# A minibinder against the exposed strands of a VOC domain

An exposed β-strand poses a double chemical problem: its backbone needs hydrogen-bond partners in the proper register, while the oily and charged side chains around it need compatible neighbours. The target here, a VOC domain-containing protein from the Terrabacteria group, presents such a site to a 72-residue minibinder.

Target sequence: MTIDLFAGIAVREIGAAKAWYERFLGGPPAFLPNDEEAVWEIAEHRYVYIIEAPERAGHAVNTVFLEDLDPVIDGISARGIEPVERETYDNGVRKVTYNDPDGNEFGYGGGPAT

Starting binder: SEKAYLRFENEGKLYRLEVSELDEKFIRVLLQVFKNGEWITEKEYIFPKSGSIYAIDLPGGVIVEFRVIDHN

A model of the two together, with the target as the first chain:
């Protein structure tokens, strides 16, 4: 079964959110379906989109799992964004958590403990 | 082959949503939690297949929304 899977993030205002996610994810959207949405490809057949929906903004939780977190975390820091939380679980898995300006949570998990 | 998962942490637990089945009319989604080294299905959702957004409300005011495009 081959599908494209799009994880959705509701935001209050698309212009400001697009600018923040461009900085956070390190590049422009892969495409703009309309004036209220922007889409990034995070892996083959896996996407994240933001959508202007003030009534439900700030409630999304997403975690992307990677084998090596440090290049991604270092890249985000170099673009001026710092995590709100860092965790290491009992099995050595790490999680690094970011909040966007609307309070949506976006995390990266995996990699070996350092 | 790779399964389609959305992953997230809620209230200290690791969750995933698995898109487990697609047919002409329905999409089947499993809410799974990681416990004791295993993935345990907590709930099953069956949605009418559509081009619109699917959403699941979770405890603590969390909303997991997503879209699926079938290539088959």
């Amino acid at each position: 079964m081959t599908i494209d899977l799009f994880a959705g993030i509701a935001v209050r205002e698309i212009g400001a959110a697009k600018a923040w996610y461009e900085r956070f994810l390190g590049g422009p959207p892969a495409f703009l379906p309309n004036d209220e949405e922007a889409v990034w490809e995070i892996a083959e057949h896996r996407y994240v989109y933001i959508i202007e929906a003030p009534e439900r903004a700030g409630h999304a939780v997403n975690t992307v799992f990677l084998e090596d977190l440090d290049p991604v975390i270092d890249g985000i820091s170099a673009r001026g964004i710092e995590p709100v939380e860092r965790e290491t679980y009992d099995n050595g898995v790490r999680k690094v958590t970011y909040n966007d300006p609307d309070g949506n949570e976006f995390g990266y998990g995996g990699g070996p403990a350092t | 082959s790779e399964k389609a998962y959305l992953r997230f942490e809620n209230e200290g637990k690791l969750y995933r949503l698995e898109v487990s089945e697609l047919d002409e009319k329905f999409i089947r989604v499993l809410l799974q939690v990681f416990k004791n080294g295993e993935w345990i299905t907590e709930k099953e959702y069956i949605f009418p297949k559509s081009g619109s957004i699917y959403a699941i409300d979770l405890p603590g005011g969390v909303i997991v929304e997503f879209r699926v495009i079938d290539h088959n």

All structures and effects of substitutions described here are computed predictions, not measurements.

In the starting model, binder strand 6 pairs with the target backbone from T2 to G8 and at H59, while binder strand 1 pairs with target T63. Substitutions are always in the binder, and each variant is compared with the parent sequence, meaning the best design up to that point.

## The middle of strand 6

R67V sharply reduces predicted binding. In the parent sequence, this strand 6 arginine pairs with the backbone of target F6, lies against target F6 and Y49, and forms a salt bridge with target E37. Valine lacks both the reach and the charge, but the variant yields no reliable model of the complex, so its contacts cannot be compared.

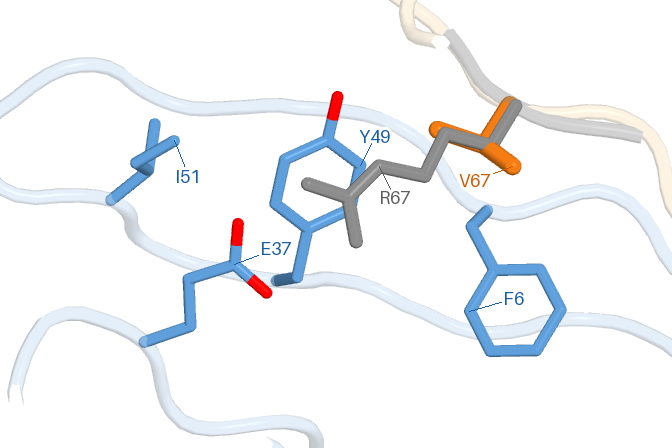
R67V beside target F6, E37, Y49 and I51, with the old side chain in gray, the new one in orange and target residues in blue. In every panel, a dashed line is a polar contact in that particular model; the discussion ignores those that don't recur across predictions.

With F66L, one position earlier, predicted binding is also greatly reduced. Binder F66 rests against target L5, whereas the leucine variant cannot be placed on the target with confidence. Both side chains are hydrophobic, which suggests that the size or flat shape of the ring matters.

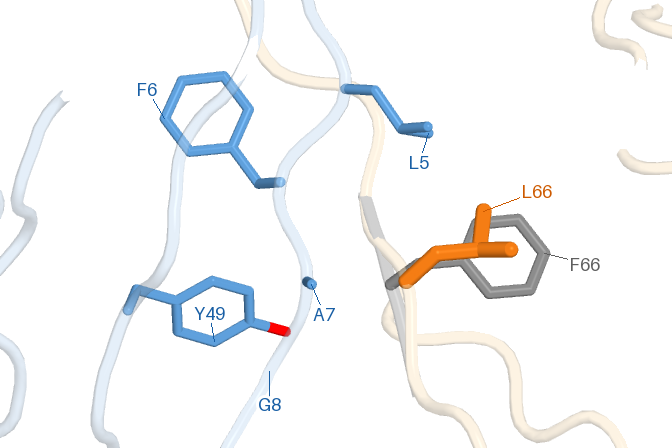
F66L with target L5, F6, A7, G8 and Y49.

R67H brings a large reduction in predicted binding. Histidine is shorter than arginine and mostly neutral, so it is probably a poor replacement in the contacts with target E37, F6 and Y49. Again there is no dependable bound structure against which to check this.

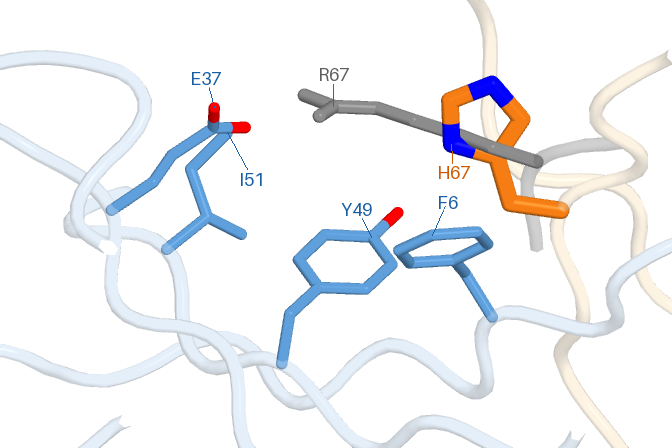
R67H near target F6, E37, Y49 and I51.

## Strands 1 and 6 around target V61 and N62

Predicted binding is reduced by L6Y, in strand 1. Tyrosine keeps the leucine's contacts with target L5 and A7, reaches target R46 and hydrogen-bonds to target N62. However, binder R7 loses its backbone pairing with target T63, and binder F8 leaves target V61. The larger ring may gain its own contacts at the cost of displacing the strand.

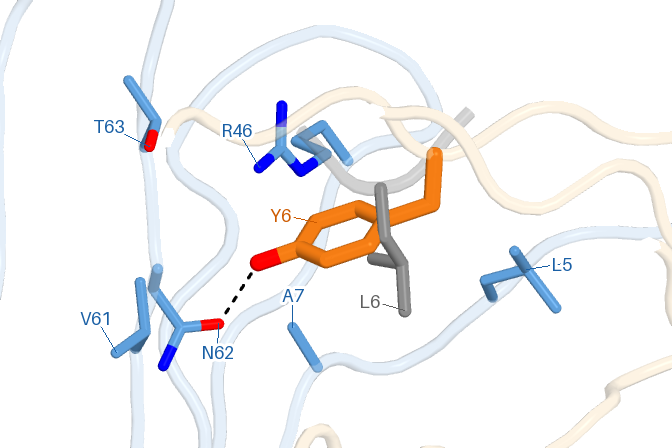
L6Y among target L5, A7, R46, V61, N62 and T63.

V62R, early in strand 6, improves predicted binding. Arginine preserves the valine's contact with target V61 and adds a salt bridge to target E105, while binder I63 gains backbone pairing with target V61. A long basic side chain seems suited to this spot, offering hydrocarbon near the backbone and charge at the tip. V62R joins the parent sequence.

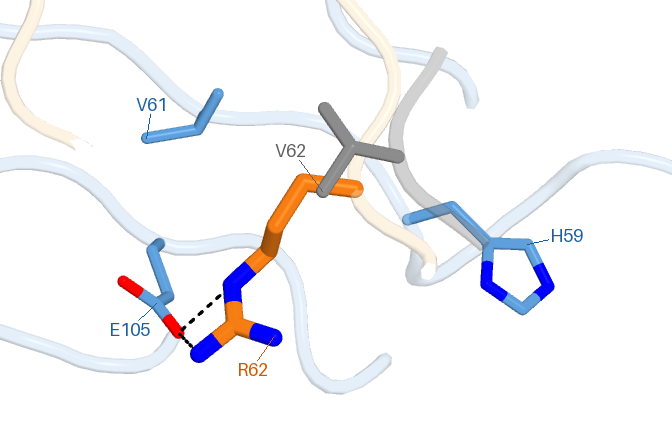
V62R with target H59, V61 and E105.

I53V/R62K leaves predicted binding essentially unchanged. Lysine reproduces the arginine's contact with target V61 and its salt bridge to target E105. In a binder loop, I53 only grazes target Y49, I51 and R56, and valine grazes Y49 alone. Both substitutions conserve the local chemistry, and neither is carried forward.

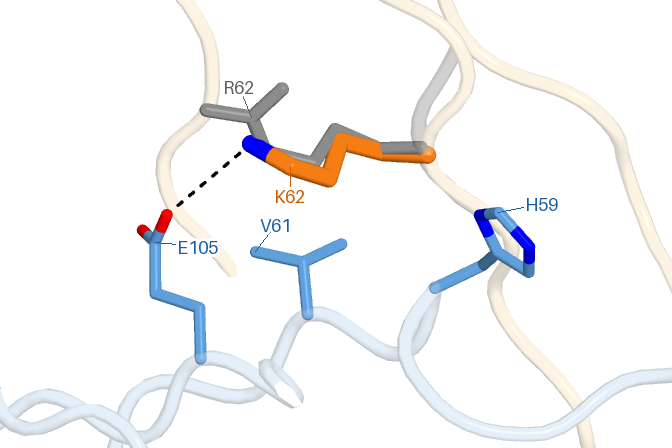
R62K with target H59, V61 and E105.

## Strand 6 and the binder's periphery

N72W, at the binder's C-terminus, makes no appreciable difference to predicted binding. The asparagine has only glancing contact with target M1 and T2, and tryptophan merely brushes M1. A large aromatic group usually needs a surface to bury against, and it apparently finds little here.

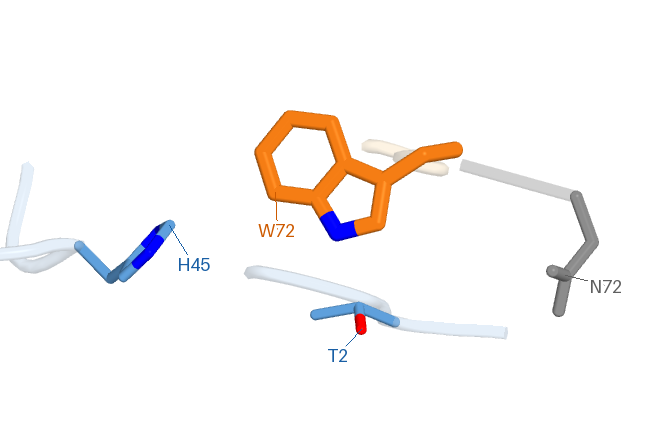
N72W near target T2 and H45, with the old binder superimposed on the new pose.

With R67D, predicted binding is reduced. Aspartate retains the backbone pairing with target F6 and the contact with target Y49, but the salt bridge to target E37 disappears. A short acid probably fits poorly among aromatic rings and near another carboxylate, so the cost may go beyond the missing bridge.

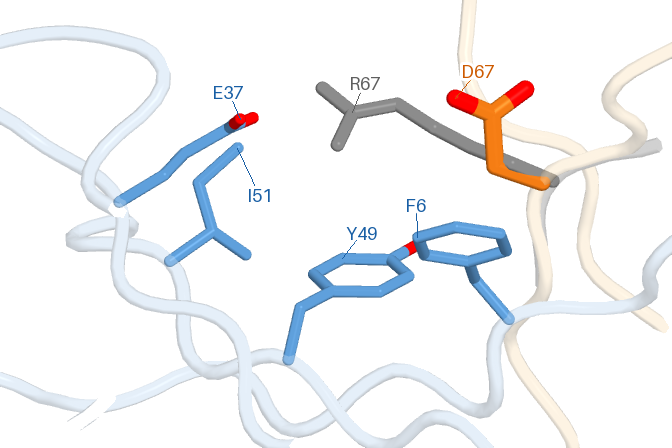
R67D beside target F6, E37, Y49 and I51.

Predicted binding is about the same with L14A, in strand 2. Leucine lies against target F65, which alanine scarcely reaches. That contact appears dispensable in this setting, although a new contact between binder E9 and target T63 could offset its loss. The parent sequence keeps L14.

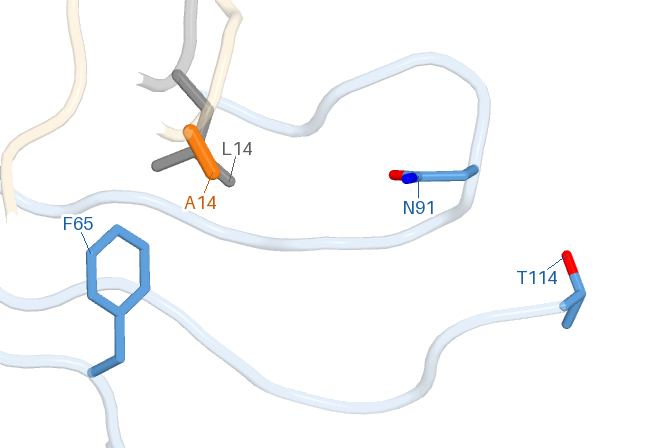
L14A with target F65, N91 and T114.

K25G leaves predicted binding effectively unchanged. The position lies in a binder loop where neither lysine nor glycine makes lasting contact with the target, so removing the charge and adding flexibility has no evident effect on the interface.

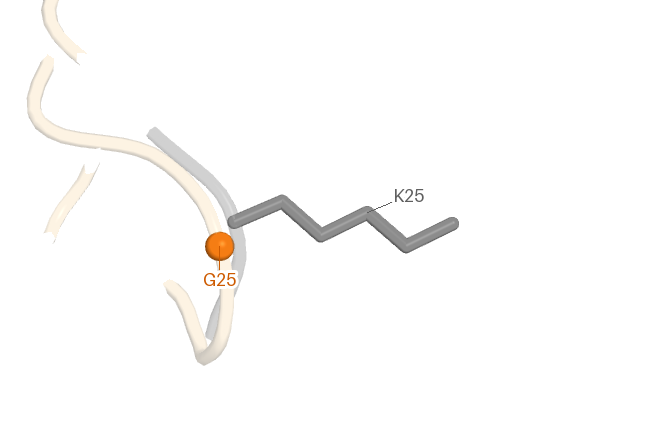
K25G, with no target residue near enough to be drawn.

For R67L, predicted binding is roughly unchanged. Leucine keeps the backbone pairing with target F6 and settles against that residue, giving up the arginine's contacts with target E37 and Y49. Meanwhile, binder R62 gains hydrogen bonds to the backbone of target G58, A60 and G103. The salt bridge thus seems replaceable, perhaps through hydrophobic contact helped by those new bonds. Valine and histidine appear only in a parent sequence lacking V62R, so they are not directly comparable. R67 is retained.

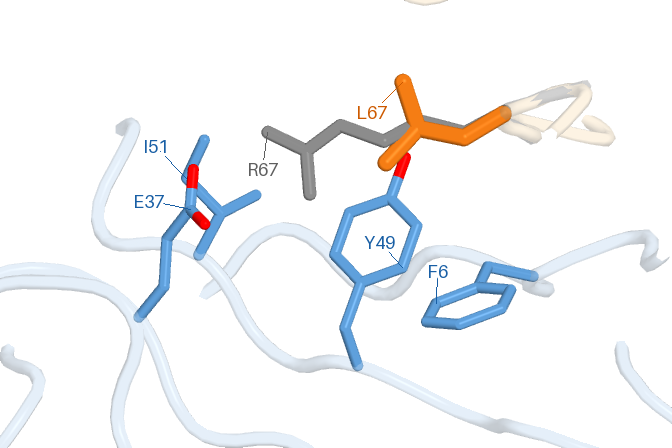
R67L beside target F6, E37, Y49 and I51.

## Strands 1 and 2 against target F65 and L5

R7F/V19I greatly improves predicted binding. In the parent sequence, R7 of strand 1 touches target F65; phenylalanine lies against both target F65 and T63 and pairs with the T63 backbone. In strand 2, isoleucine meets target I3 and L5 just as valine does. Binder R62 also gains contact with target H59 and hydrogen bonds to the backbone of target G58 and G103. An aromatic ring may seat strand 1 more firmly, but neither substitution is tested alone, so the credit belongs to the pair. Both enter the parent sequence.

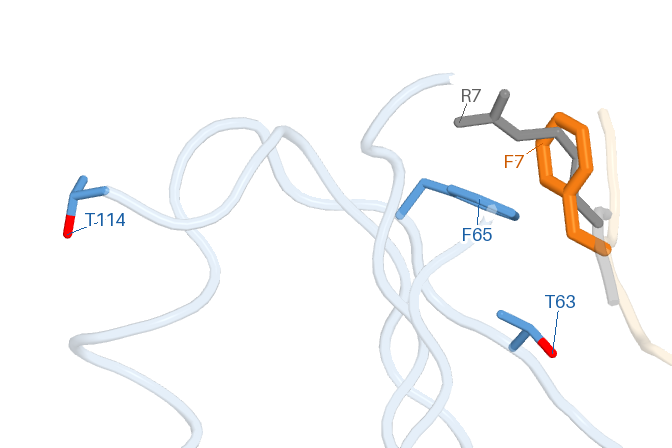
R7F with target T63, F65 and T114.

## Strand 6 between target F6 and H59

Predicted binding is strongly reduced by R67G. The backbone still pairs with target F6, but the side-chain contacts with target F6, Y49 and E37 all vanish. Glycine also tends to destabilize strands. Set beside the leucine result, this suggests that the position needs a suitably shaped side chain to cover the aromatic surface.

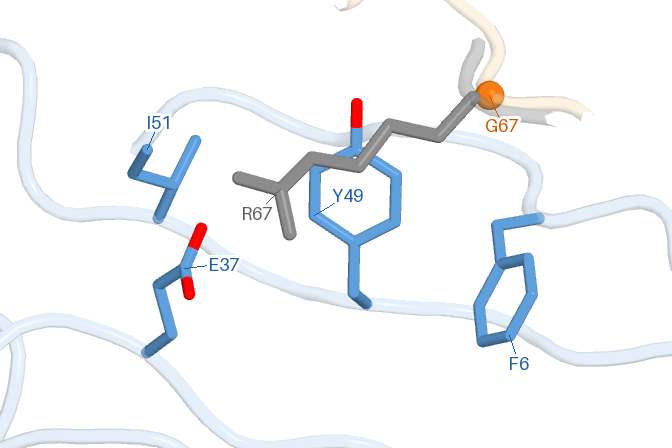
R67G near target F6, E37, Y49 and I51.

R62K on its own leaves predicted binding much as it is. Lysine loses the arginine's hydrogen bonds to the backbone of target G58 and G103 and its contact with target H59, yet still touches target V61 and bridges to target E105. These shared interactions are probably the ones that matter most. The parent sequence keeps arginine.

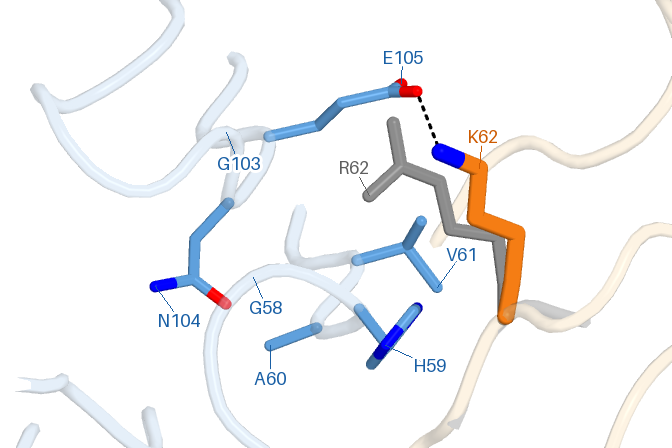
R62K among target G58, H59, V61, G103 and E105.

L22F/G61Q produces no clear change in predicted binding. Binder L22, in strand 2, touches target M1, whereas phenylalanine finds no consistent partner. At binder position 61, glycine and glutamine both hydrogen-bond to target H59 through their backbone, an interaction that requires no side chain. Neither substitution is kept.

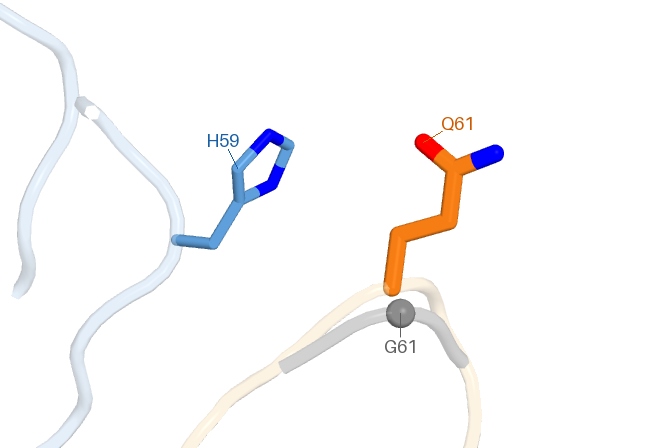
G61Q next to target H59.

## Strand 1 near target K95

With E9T, predicted binding is practically unchanged. The glutamate forms a salt bridge with target K95 but also sits near the like charge of target E105. Threonine hydrogen-bonds to target K95 and lies against it and target Y89. Losing an attraction and a repulsion together may roughly balance out, and E9 stays in the parent sequence.

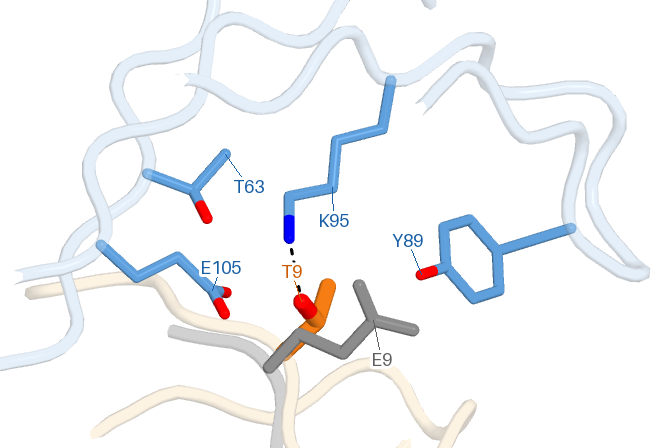
E9T with target T63, Y89, K95 and E105.

## Along the target's N-terminal strand

Predicted binding is improved by D70F, near the end of strand 6. Aspartate hardly reaches target T2 and I3, while phenylalanine rests against target M1 and I3. Binder E2 gains contact with those same residues, although binder I19 and V68 lose touch with target I3. Methionine and isoleucine form a nonpolar patch, which plausibly suits a ring better than a carboxylate. D70F is carried forward.

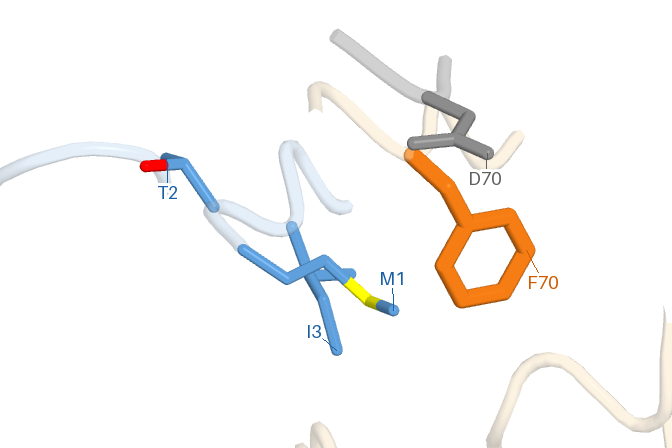
D70F beside target M1, T2 and I3.

E65R, in strand 6, reduces predicted binding. The glutamate hydrogen-bonds to target Y49 and forms a salt bridge with target R56. Arginine keeps the backbone pairing with target G8 but loses both polar interactions and brings a positive charge close to target R56. Exchanging attraction for repulsion is the likely cause.

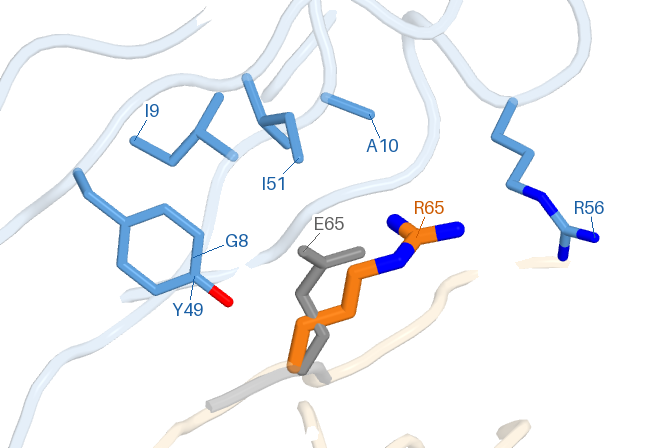
E65R among target G8, A10, Y49, I51 and R56.

With I19Y/V64F, predicted binding is reduced. Tyrosine in strand 2 touches target L5 as isoleucine does. In strand 6, valine skims target V61, and phenylalanine makes similarly faint contact with target A7, V61 and N62. These local contacts explain little, but binder F7 loses its backbone pairing with target T63 and binder F8 leaves target V61. The added bulk may shift strand 1, though neither substitution can be singled out.

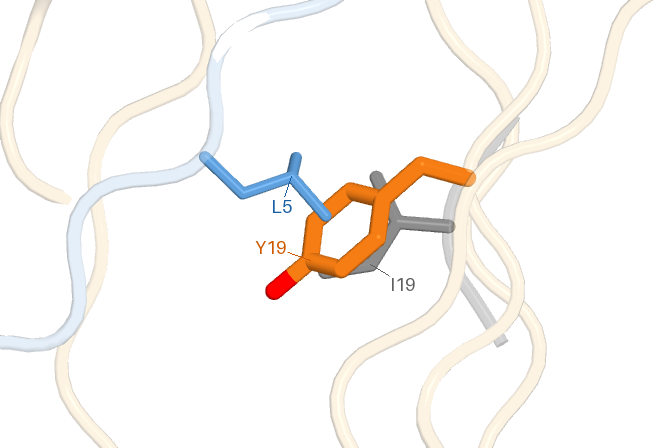
I19Y next to target L5.

## The whole interface

The best design overall carries R7F/V19I/V62R/D70F. Its complex is modelled with confidence, and its predicted binding is greatly improved over that of the starting binder.

Final binder: SEKAYLFFENEGKLYRLEISELDEKFIRVLLQVFKNGEWITEKEYIFPKSGSIYAIDLPGGRIVEFRVIFHN

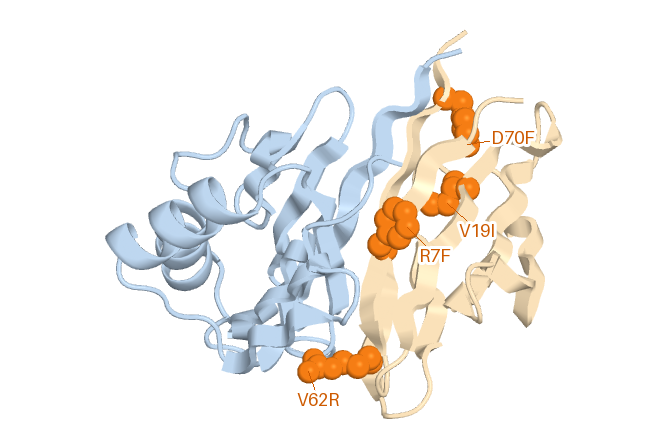
The final complex, with the target in pale blue, the binder in pale orange and side chains that differ from the start as orange spheres.

The predictions favor a binder built on backbone pairing, with strand 6 running along target T2 to G8 and meeting target H59 and V61, and strand 1 held against target T63. Around this frame, they favor hydrophobic side chains: binder F66 against target L5, binder F70 over target M1 and I3, and the combination of binder F7 and I19, facing target F65 and L5 respectively.

The preferred charges follow the local target surface. Binder position 62 does well with a long basic residue, either arginine or lysine, directed at target E105, and position 65 with glutamate facing target R56 and Y49. Binder position 67 accepts arginine or leucine, apparently because both can lay an extended aliphatic side chain against the target's aromatic rings. The substitutions tried at binder positions 9, 14, 22, 25, 53, 61 and 72 make little predicted difference.

The predictions disfavor glycine, aspartate, valine or histidine at binder position 67, leucine at 66 and charge reversal at 65. They also argue against added bulk that loosens strand 1 from target T63 and V61, as L6Y and I19Y/V64F appear to do.